# Reading a Binding Site Round by Round: A Minibinder Against an NTF2-Family Protein

A single phenylalanine is the only aromatic residue in this binding site, and greasy neighbors surround it. The target is a nuclear transport factor 2 family protein from Actinomycetes; the sequence shown may be one domain of it.

Target sequence: MSTSTVPAIQRWHDLVQSPDTEALRDLLDDDVVFRSPAMYAPKHGKDQAETFLWAALQVLAPTLRYHQEWLDGDSAVLLFTADVNGLEVSGVDIVRWNSADRFTEFTVMIRPLKGLESVVGAIGAQLEAVQ

Starting binder, 87 residues: SKAEIEKRKKALVAYVREVLKQMEERMKELEKDAGNPGNAAMLRILRGFYDRLQELLAALENAPPGEVERAMAKLKNLADFVDMLIH

Folding the sequences together gives this model.
């Protein structure tokens, strides 16, 4: 069970353990910038960020484990591992939050290449399933 | 209204067909150097989504009236994701 003294990060850990769409929306600033490990262009705004982060939670959360956290002011790097379709992945979430404890930046980087490929495929499948 | 849904359906189909065309162009470029591991990985990804978008497009065109909006949502969600991947 991952914990953090940073309120926004703790809310993210709670989401990983018990995914909830309203909690995810409340954690994101209206102007949040999301950067996917597979897309060139950043996604601007709560609606786009929620769509992709929700799909990512469905794919990653079942096996997601956080190992280290590096803090610097209002930003952090969170090191994680997961297993997607039998392929181990490791990566980082690079986050920044505002004074209201809502994420304003969320960047995900993942290795290795085959693992990232598996994650991208699974996210596509999750996005079809969303109603 | 039914008329509004049909208008949105037509627009979505046109959008998805444009995404598919752009995917074909990107896959053709990647095939020029498919020995590159990154290109090979992207080719596998795009080929899978291309086939899936075709399936979802056919499913929308054959959807019963009560299923049309759900079929449109599935198709739009995946098409939007793929559009972002290739741009």
């Amino acid at each position: 069970m991952s914990t953090s003294t940073v309120p926004a990060i703790q809310r993210w850990h709670d989401l990983v353990q018990s995914p909830d769409t309203e909690a995810l929306r409340d954690l994101l600033d209206d102007d949040v910038v999301f950067r996917s490990p597979a897309m060139y262009a950043p996604k601007h705004g709560k609606d786009q960020a929620e769509t992709f982060l929700w799909a990512a939670l469905q794919v990653l959360a079942p096996t997601l484990r956080y190992h280290q956290e590096w803090l610097d002011g209002d930003s952090a790097v969170l090191l994680f591992t997961a297993d997607v379709n039998g392929l181990e992945v490791s990566g980082v979430d690079i986050v920044r939050w505002n004074s209201a404890d809502r994420f304003t930046e969320f960047t995900v980087m993942i290795r290795p290449l085959k693992g990232l490929e598996s994650v991208v495929g699974a996210i596509g499948a999750q996005l079809e399933a969303v109603q | 209204s039914k008329a509004e849904i049909e208008k949105r359906k037509k627009a979505l189909v046109a959008y998805v067909r444009e995404v598919l065309k752009q995917m074909e162009e990107r896959m053709k470029e990647l095939e020029k150097d498919a020995g590159n591991p990154g290109n090979a990985a992207m080719l596998r990804i795009l080929r899978g989504f291309y086939d899936r978008l075709q399936e979802l497009l056919a499913a929308l065109e054959n959807a019963p009236p009560g299923e049309v909006e759900r079929a449109m949502a599935k198709l739009k969600n995946l098409a939007d994701f793929v559009d972002m991947l290739i741009h």

That phenylalanine is the target's Phe52. Around it lie the target's Met39, Val120, Ile123, Gly124 and Leu127, while two acids, Glu117 and Glu128, offer negative charge nearby. The binder meets this surface with its second and third helices. In the starting design, binder Phe81 sits against Phe52 and its neighbors, binder Phe49 covers Val120 and the glycines, and binder Arg44 and Arg52 pair with Glu117 and Glu128.

Every structure here is modelled, and every effect rests on how a structure prediction model judges the interface, not on a laboratory measurement. Each round edits the working design, meaning the best one so far. Try answering each question before reading on.

## Round 1: P37I/A41S

Both edits are in helix 2. Pro37 only grazes the target's Leu113, while Ala41 packs against it. Any binding benefit from P37I/A41S?

Prediction: Yes, a benefit, and both edits are carried forward. Ile37 now packs on Leu113. Ser41 keeps that contact and adds packing and a hydrogen bond to Glu117. The likely reason is a greasy side chain meeting leucine and a small polar one meeting an acid, though the two edits are not separated.

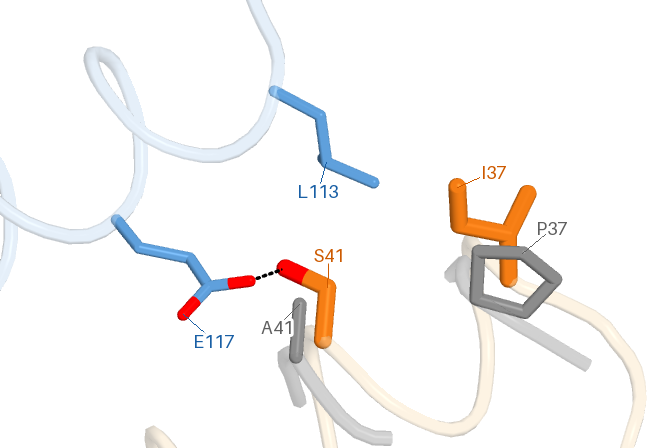
P37I and A41S near the target's Leu113 and Glu117, with old side chains gray, new ones orange and target residues blue. Throughout, dashed lines are the polar contacts of just the one model drawn; the text follows the consensus of the predictions, so the two can differ.

## Round 2: L56F

Leu56, in helix 2, packs on the target's Glu128. Is the L56F variant a stronger or weaker binder than the working design?

Prediction: Weaker, by a wide margin. The model gives no trustworthy placement for the variant, so there are no new contacts to read. The larger, aromatic side chain may simply be hard to fit here.

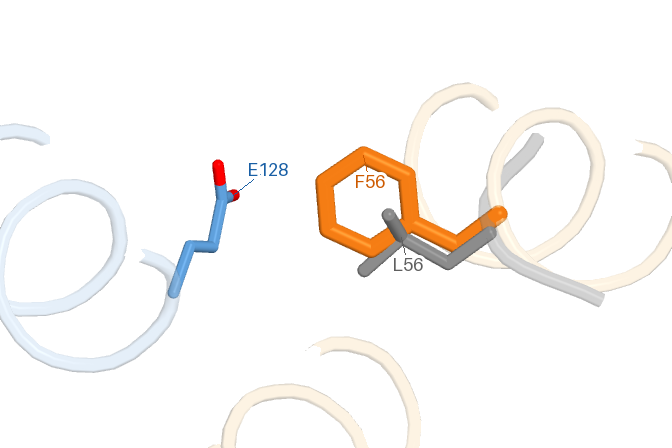
L56F beside the target's Glu128.

## Round 3: S41N/N77I/M84W/L85W

Ser41 hydrogen-bonds to the target's Glu117. In helix 3, Asn77 hydrogen-bonds to the backbone of Leu127, Met84 packs on Met39, Lys43 and Phe52, and Leu85 packs on Ala38. If S41N/N77I/M84W/L85W were made, would binding to the target suffer?

Prediction: Yes, it would suffer badly. The docked arrangement becomes too uncertain to interpret. Two bulky tryptophans and the loss of a polar group at 77 are plausible causes, but four edits at once leave the blame shared.

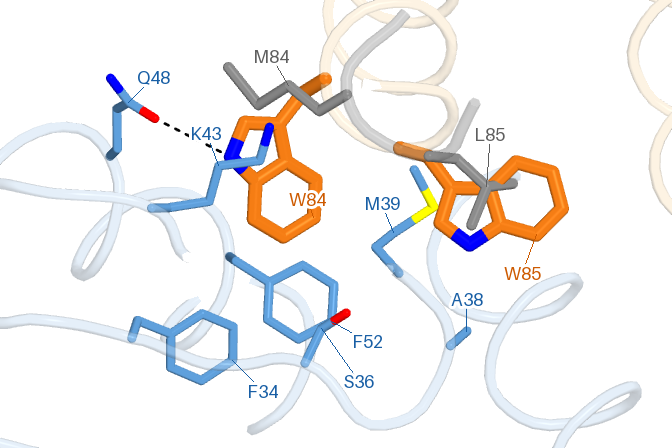
M84W and L85W near the target's Ala38, Met39, Lys43 and Phe52.

## Round 4: S41Q/R44Q

Ser41 hydrogen-bonds to Glu117, and Arg44, one turn further along helix 2, forms a salt bridge with the same acid. Verdict on S41Q/R44Q?

Prediction: Detrimental, strongly so. The model cannot settle on a reliable pose. Gln44 is neutral and cannot form the salt bridge, which may matter, but the larger side chain at 41 arrives with it.

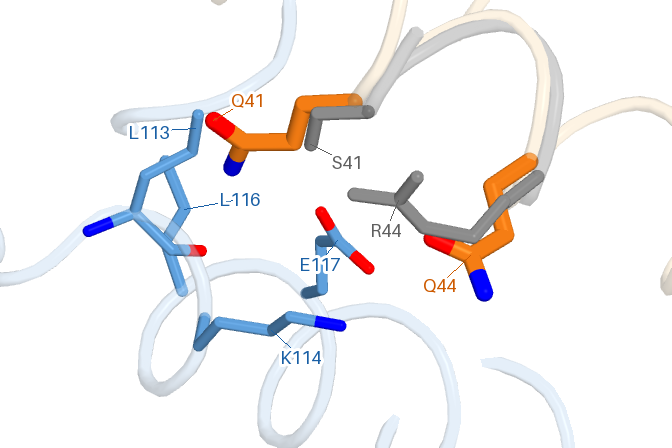
S41Q and R44Q, with the variant laid onto the earlier design's pose, near the target's Leu113 and Glu117.

## Round 5: L56Q/L78V

Leu56 packs on the target's Glu128, and Leu78, in helix 3, packs on Gly124. Would the binder bind better or worse after L56Q/L78V?

Prediction: Much worse. Gln56 only brushes Glu128, and Val78 leaves Gly124 to pack on Glu128 instead. Elsewhere, Arg52 stops packing on Glu128 and Phe81 loses Gly124. Smaller or more polar side chains probably cover this edge less well, though neither edit is isolated.

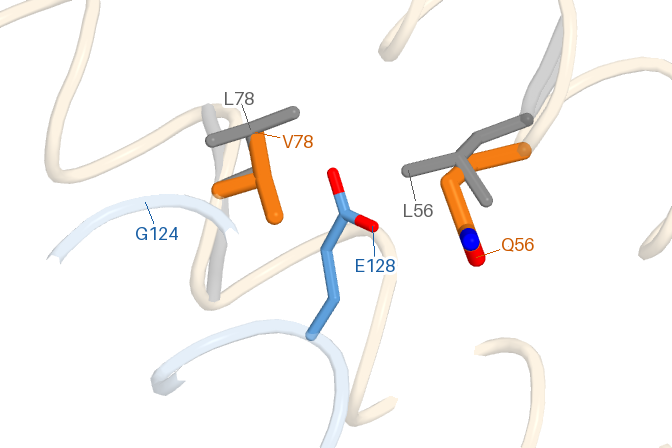
L56Q and L78V near the target's Gly124 and Glu128.

## Round 6: G38S/L78K

Gly38, in helix 2, barely reaches the target's Leu113, and Leu78 packs on Gly124. Would the G38S/L78K variant be preferred over the working design for engaging the target?

Prediction: No, the working design is far better. Yet Lys78 looks busy: it packs on Gly124 and Glu128, forms a salt bridge with Glu128 and hydrogen-bonds to the backbone of Gly124. Met84 also gains a hydrogen bond from its backbone to Lys43. Ser38 changes nothing visible. Against this, Ser41 stops packing on Glu117 and Phe81 on Val120, so the new polar contacts may come at the expense of others.

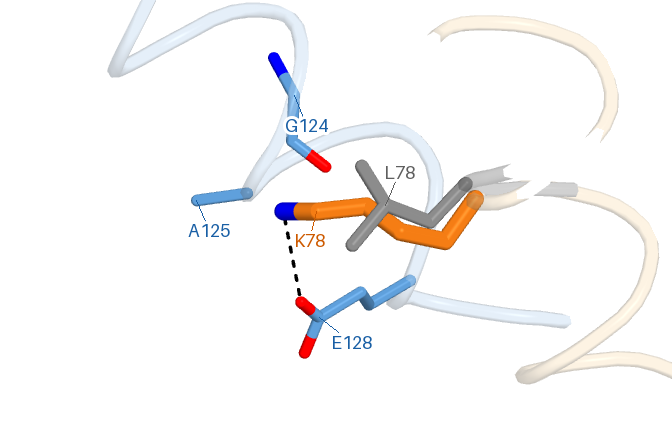
L78K near the target's Gly124, Ala125 and Glu128.

## Round 7: I37Y/F49M/L56M/M84F

Ile37 packs on the target's Leu113, Phe49 on Val120, Gly121 and Gly124, Leu56 on Glu128, and Met84 on Met39, Lys43 and Phe52. Any binding benefit from I37Y/F49M/L56M/M84F?

Prediction: None; the set is a serious liability. No dependable interface emerges from the model. Aromatic and flexible side chains trade places at several contact points, which may upset the fit, but no single edit can be blamed.

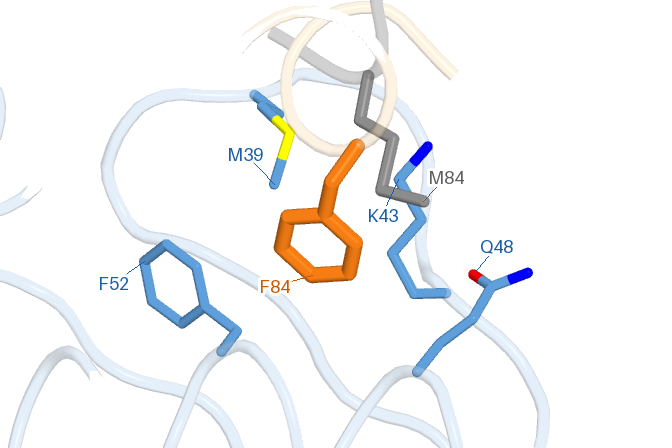
M84F near the target's Met39, Lys43 and Phe52.

## Round 8: S41E/I45V/R70A/N77T

Ser41 hydrogen-bonds to the target's Glu117, Ile45 packs on Glu117 and Val120, and Asn77 hydrogen-bonds to the backbone of Leu127. Arg70, in helix 3, has no lasting contact. Is this variant a stronger or weaker binder than the working design?

Prediction: Weaker, and greatly so. Its contacts cannot be read with any confidence. Glu41 would place a negative charge near the acidic Glu117, a likely source of repulsion, though three other edits share the result.

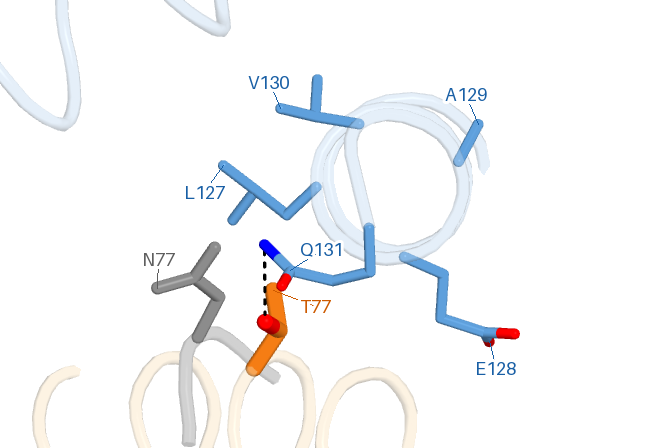
N77T near the target's Leu127, Glu128 and Val130.

## Round 9: F81Y

Phe81, in helix 3, packs on the target's Phe52, Val120, Ile123, Gly124 and Leu127. If F81Y were made, would binding to the target suffer?

Prediction: No, binding would actually improve, and the edit is carried forward. Tyr81 still packs on Phe52, Ile123, Gly124 and Leu127, and adds Met39. It trades packing on Val120 for a hydrogen bond to that residue's backbone. Because this edit stands alone, the gain is its own, probably from keeping the ring while adding a polar group.

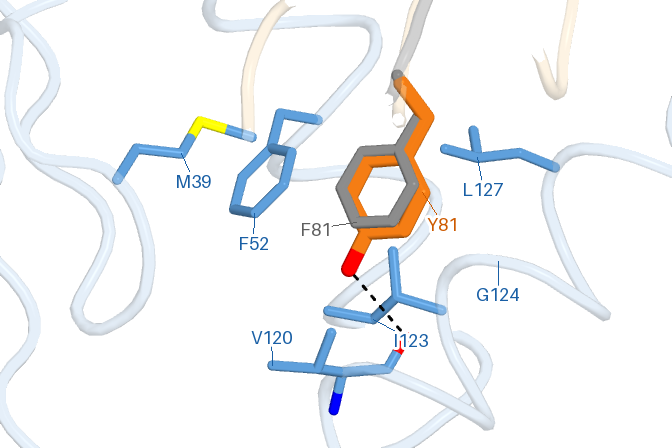
F81Y among the target's Met39, Phe52, Val120, Ile123, Gly124 and Leu127.

## Round 10: I45R/R52F/N77Q/L85I

Ile45 packs on the target's Glu117 and Val120, and Arg52 forms a salt bridge with Glu128. Asn77 hydrogen-bonds to the backbones of Leu127 and Val130, and Leu85 packs on Ala38, Met39 and Val120. Verdict on I45R/R52F/N77Q/L85I?

Prediction: Detrimental, by a large margin. The binder shifts to a different pose. Arg45 only skims Gly124, Phe52 of the binder packs on Gln131, Gln77 packs on the target's Thr51, Phe52 and Leu127 and hydrogen-bonds to the backbone of Thr51, and Ile85 holds nothing steadily. Losing the charge pair at 52 may contribute.

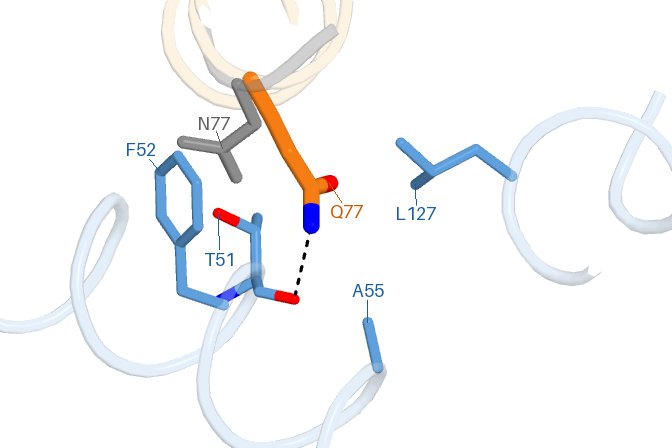
N77Q near the target's Thr51, Phe52 and Leu127, with the old binder laid onto the new pose.

## Round 11: I45D/K74R

Ile45 packs on the target's Glu117 and Val120, while Lys74, in helix 3, lightly meets Glu128. Would the binder bind better or worse after I45D/K74R?

Prediction: Worse, apparently, and by a lot. The model offers no pose firm enough to describe. Asp45 would set a negative charge near Glu117 where a greasy side chain used to be, a likely problem, whereas K74R keeps its charge.

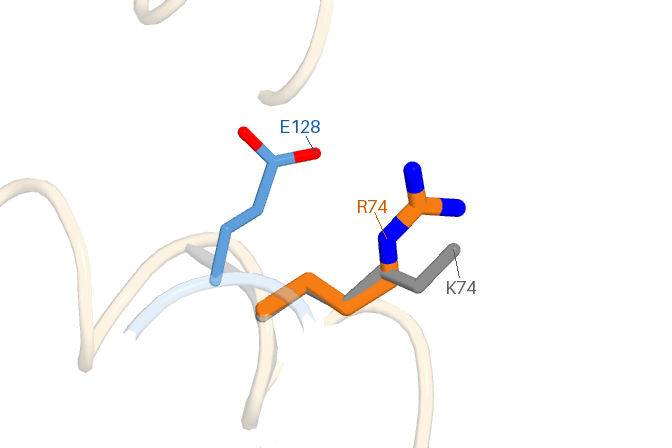
K74R near the target's Glu128, with the variant laid onto the earlier design's pose.

## Round 12: R17H/A73L/L78S/L85I

Arg17, in helix 1, and Ala73, in helix 3, have no steady contact with the target. Leu78 packs on Gly124, and Leu85 on Ala38, Met39 and Val120. Would this variant be preferred over the working design for engaging the target?

Prediction: Yes, it binds better, and all four edits are carried forward. Leu73 now packs on Gln131, and Tyr81 regains packing on Val120. Other contacts thin out: Ser78 scarcely meets Glu128, Ile85 touches its three neighbors only lightly, and Ile45 loses Val120. His17 stays clear of the target. The larger side chain at 73 may help by reaching new surface, but the credit belongs to the group.

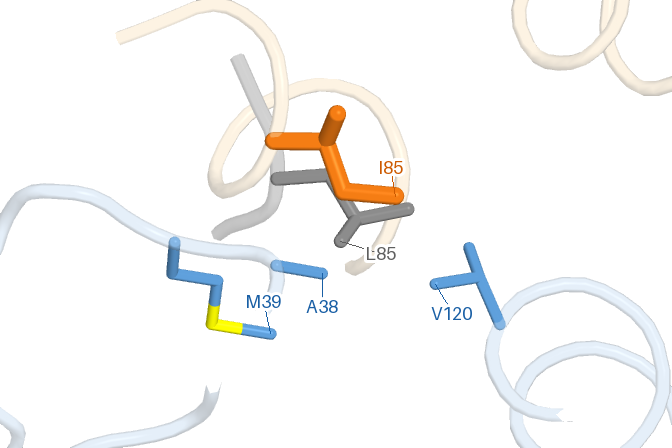
L85I near the target's Ala38, Met39 and Val120.

## Round 13: L73M

Leu73 packs on the target's Gln131. Any binding benefit from L73M?

Prediction: No benefit, no harm, so Leu73 stays. Met73 packs on Gln131 and also on Ala129. Both side chains are greasy and similar in size, which probably explains the tie.

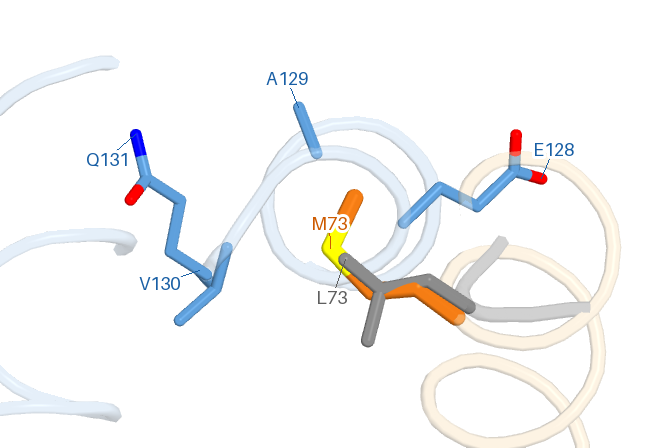
L73M near the target's Ala129, Val130 and Gln131.

## Round 14: L56R/Y81T

Leu56 now only grazes the target's Glu128. Tyr81 packs across Met39, Phe52, Val120, Ile123, Gly124 and Leu127, and hydrogen-bonds to the backbone of Val120. Is the L56R/Y81T variant a stronger or weaker binder than the working design?

Prediction: Weaker, by far. The predicted complex loses its definition. Thr81 has no ring to cover the greasy patch, a likely cause, though L56R is not tested separately.

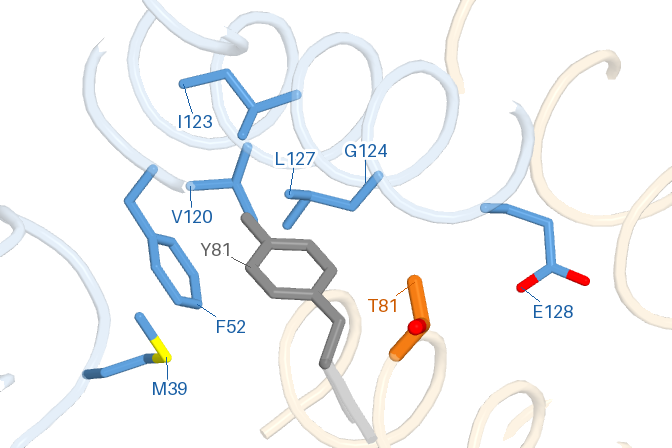
Y81T among the target's Phe52, Val120, Ile123, Gly124 and Leu127.

## Round 15: F49L/L56T

Phe49 packs on the target's Val120 and Gly124, and Leu56 lightly meets Glu128. If F49L/L56T were made, would binding to the target suffer?

Prediction: Yes, severely. Leu49 keeps only a faint touch on Val120 and Gly124. Thr56 gains a hydrogen bond to Glu128 and Ile45 packs on Val120 again, but Leu73 loses Gln131 and Asn77 loses its hydrogen bond to the backbone of Val130. Losing the broad ring at 49 may outweigh the gains.

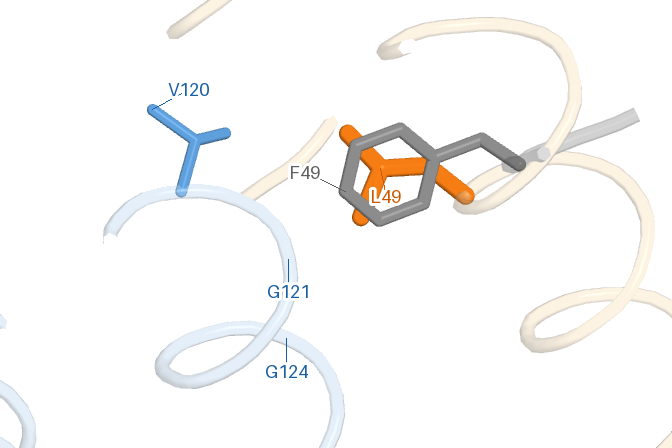
F49L near the target's Val120, Gly121 and Gly124.

## Round 16: I37P/S41A/P65E/Y81F

Ile37 packs on the target's Leu113, Ser41 hydrogen-bonds to Glu117, and Tyr81 hydrogen-bonds to the backbone of Val120. Pro65, in helix 3, has no steady contact. Verdict on I37P/S41A/P65E/Y81F?

Prediction: Detrimental, to a large degree. Pro37 just skims Leu113, Ala41 keeps Leu113 but not Glu117, and Phe81 keeps most of its packing but loses Met39 and the hydrogen bond. Glu65 touches nothing. Ile45 regains Val120 and Leu56 packs on Glu128, while Asn77 loses the backbone of Val130. Fewer polar contacts may be part of the cost.

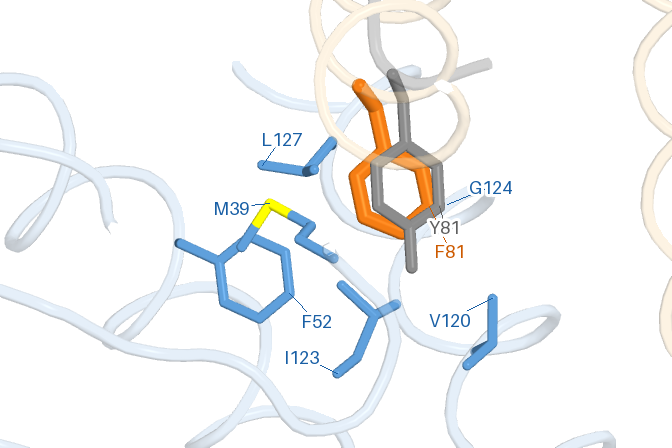
Y81F among the target's Met39, Phe52, Val120, Ile123, Gly124 and Leu127.

## Round 17: K74P

Lys74 packs on the target's Glu128. Would the binder bind better or worse after K74P?

Prediction: Neither, it should be similar, and Lys74 stays. Pro74 still packs on Glu128. The positive charge at 74 therefore seems to add little on its own.

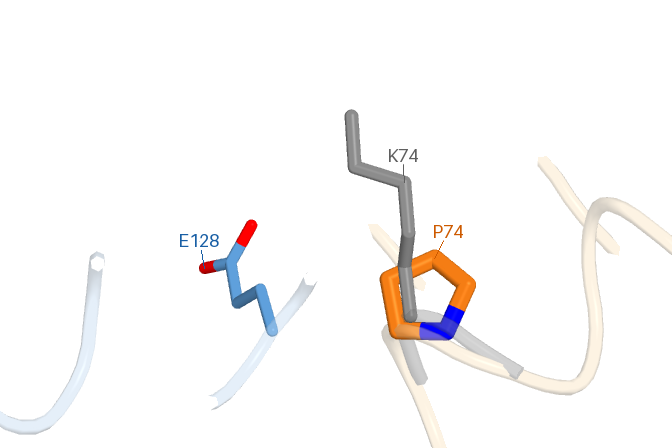
K74P near the target's Glu128.

## Round 18: K74I/I85M

Lys74 packs on the target's Glu128, and Ile85 lightly touches Ala38, Met39 and Val120. Would the K74I/I85M variant be preferred over the working design for engaging the target?

Prediction: No, the working design binds far better. Ile74 still packs on Glu128, and Met85 packs more fully on Ala38 and Val120. However, Leu73 swaps Gln131 for Val130, and Asn77 loses its hydrogen bond to the backbone of Val130. These contacts do not clearly explain so large a drop.

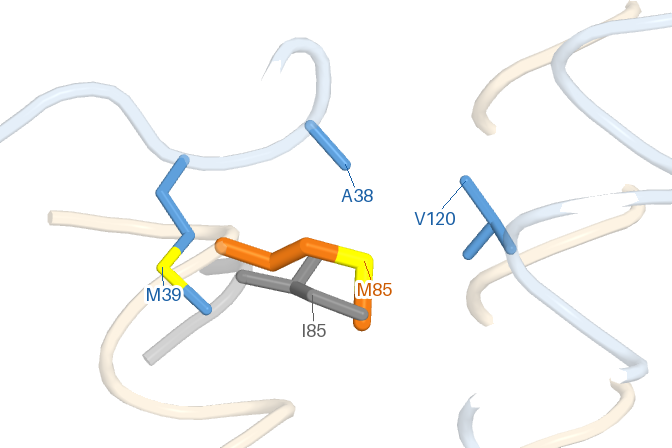
I85M near the target's Ala38, Met39 and Val120.

## The best design

The overall best is the working design as it stands after round 12, carrying P37I/A41S, F81Y and R17H/A73L/L78S/L85I. It is predicted to be far better than the starting design.

Final binder: SKAEIEKRKKALVAYVHEVLKQMEERMKELEKDAGNIGNASMLRILRGFYDRLQELLAALENAPPGEVERAMLKLKNSADYVDMIIH

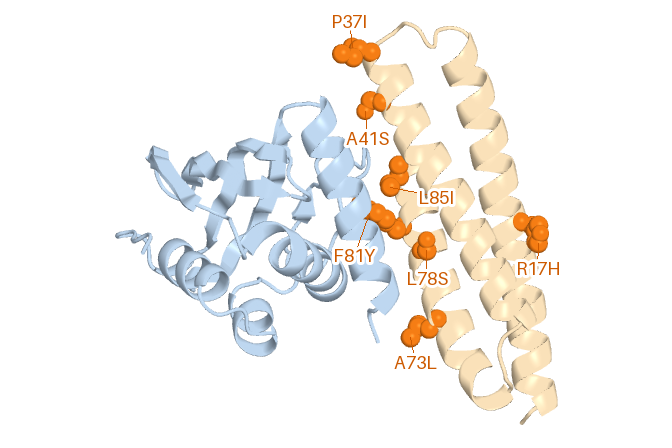
The whole final complex, with the target pale blue, the binder pale orange and the side chains that differ from the start shown as orange spheres.

## What this target wants from a binder

The predictions favor an aromatic ring with a polar tip at binder position 81, set against the target's Phe52, Ile123, Gly124 and Leu127 and hydrogen-bonded to the backbone of Val120. This is the clearest lesson, because F81Y was tested alone. They also favor keeping Phe49 over Val120 and Gly124, and a greasy Ile45 beside it; every group that changed either fared much worse, though none isolates them.

Along the acidic edges, the predictions favor a small polar serine at 41 and arginine at 44 for Glu117, with arginine at 52 for Glu128. Asn77 appears worth keeping for its hydrogen bonds to the target's backbone. At 37, isoleucine suits Leu113; at 73, leucine and methionine serve equally well. Position 74 tolerates proline, but its other changes came in losing pairs.

What to avoid is bulk at 56, where phenylalanine alone is predicted to be very costly. More tentatively, the predictions speak against negative charge near Glu117, tryptophan at 84 and 85, and the loss of the ring at 81. A final caution comes from L78K: extra hydrogen bonds and a salt bridge in a model do not guarantee a better predicted binder.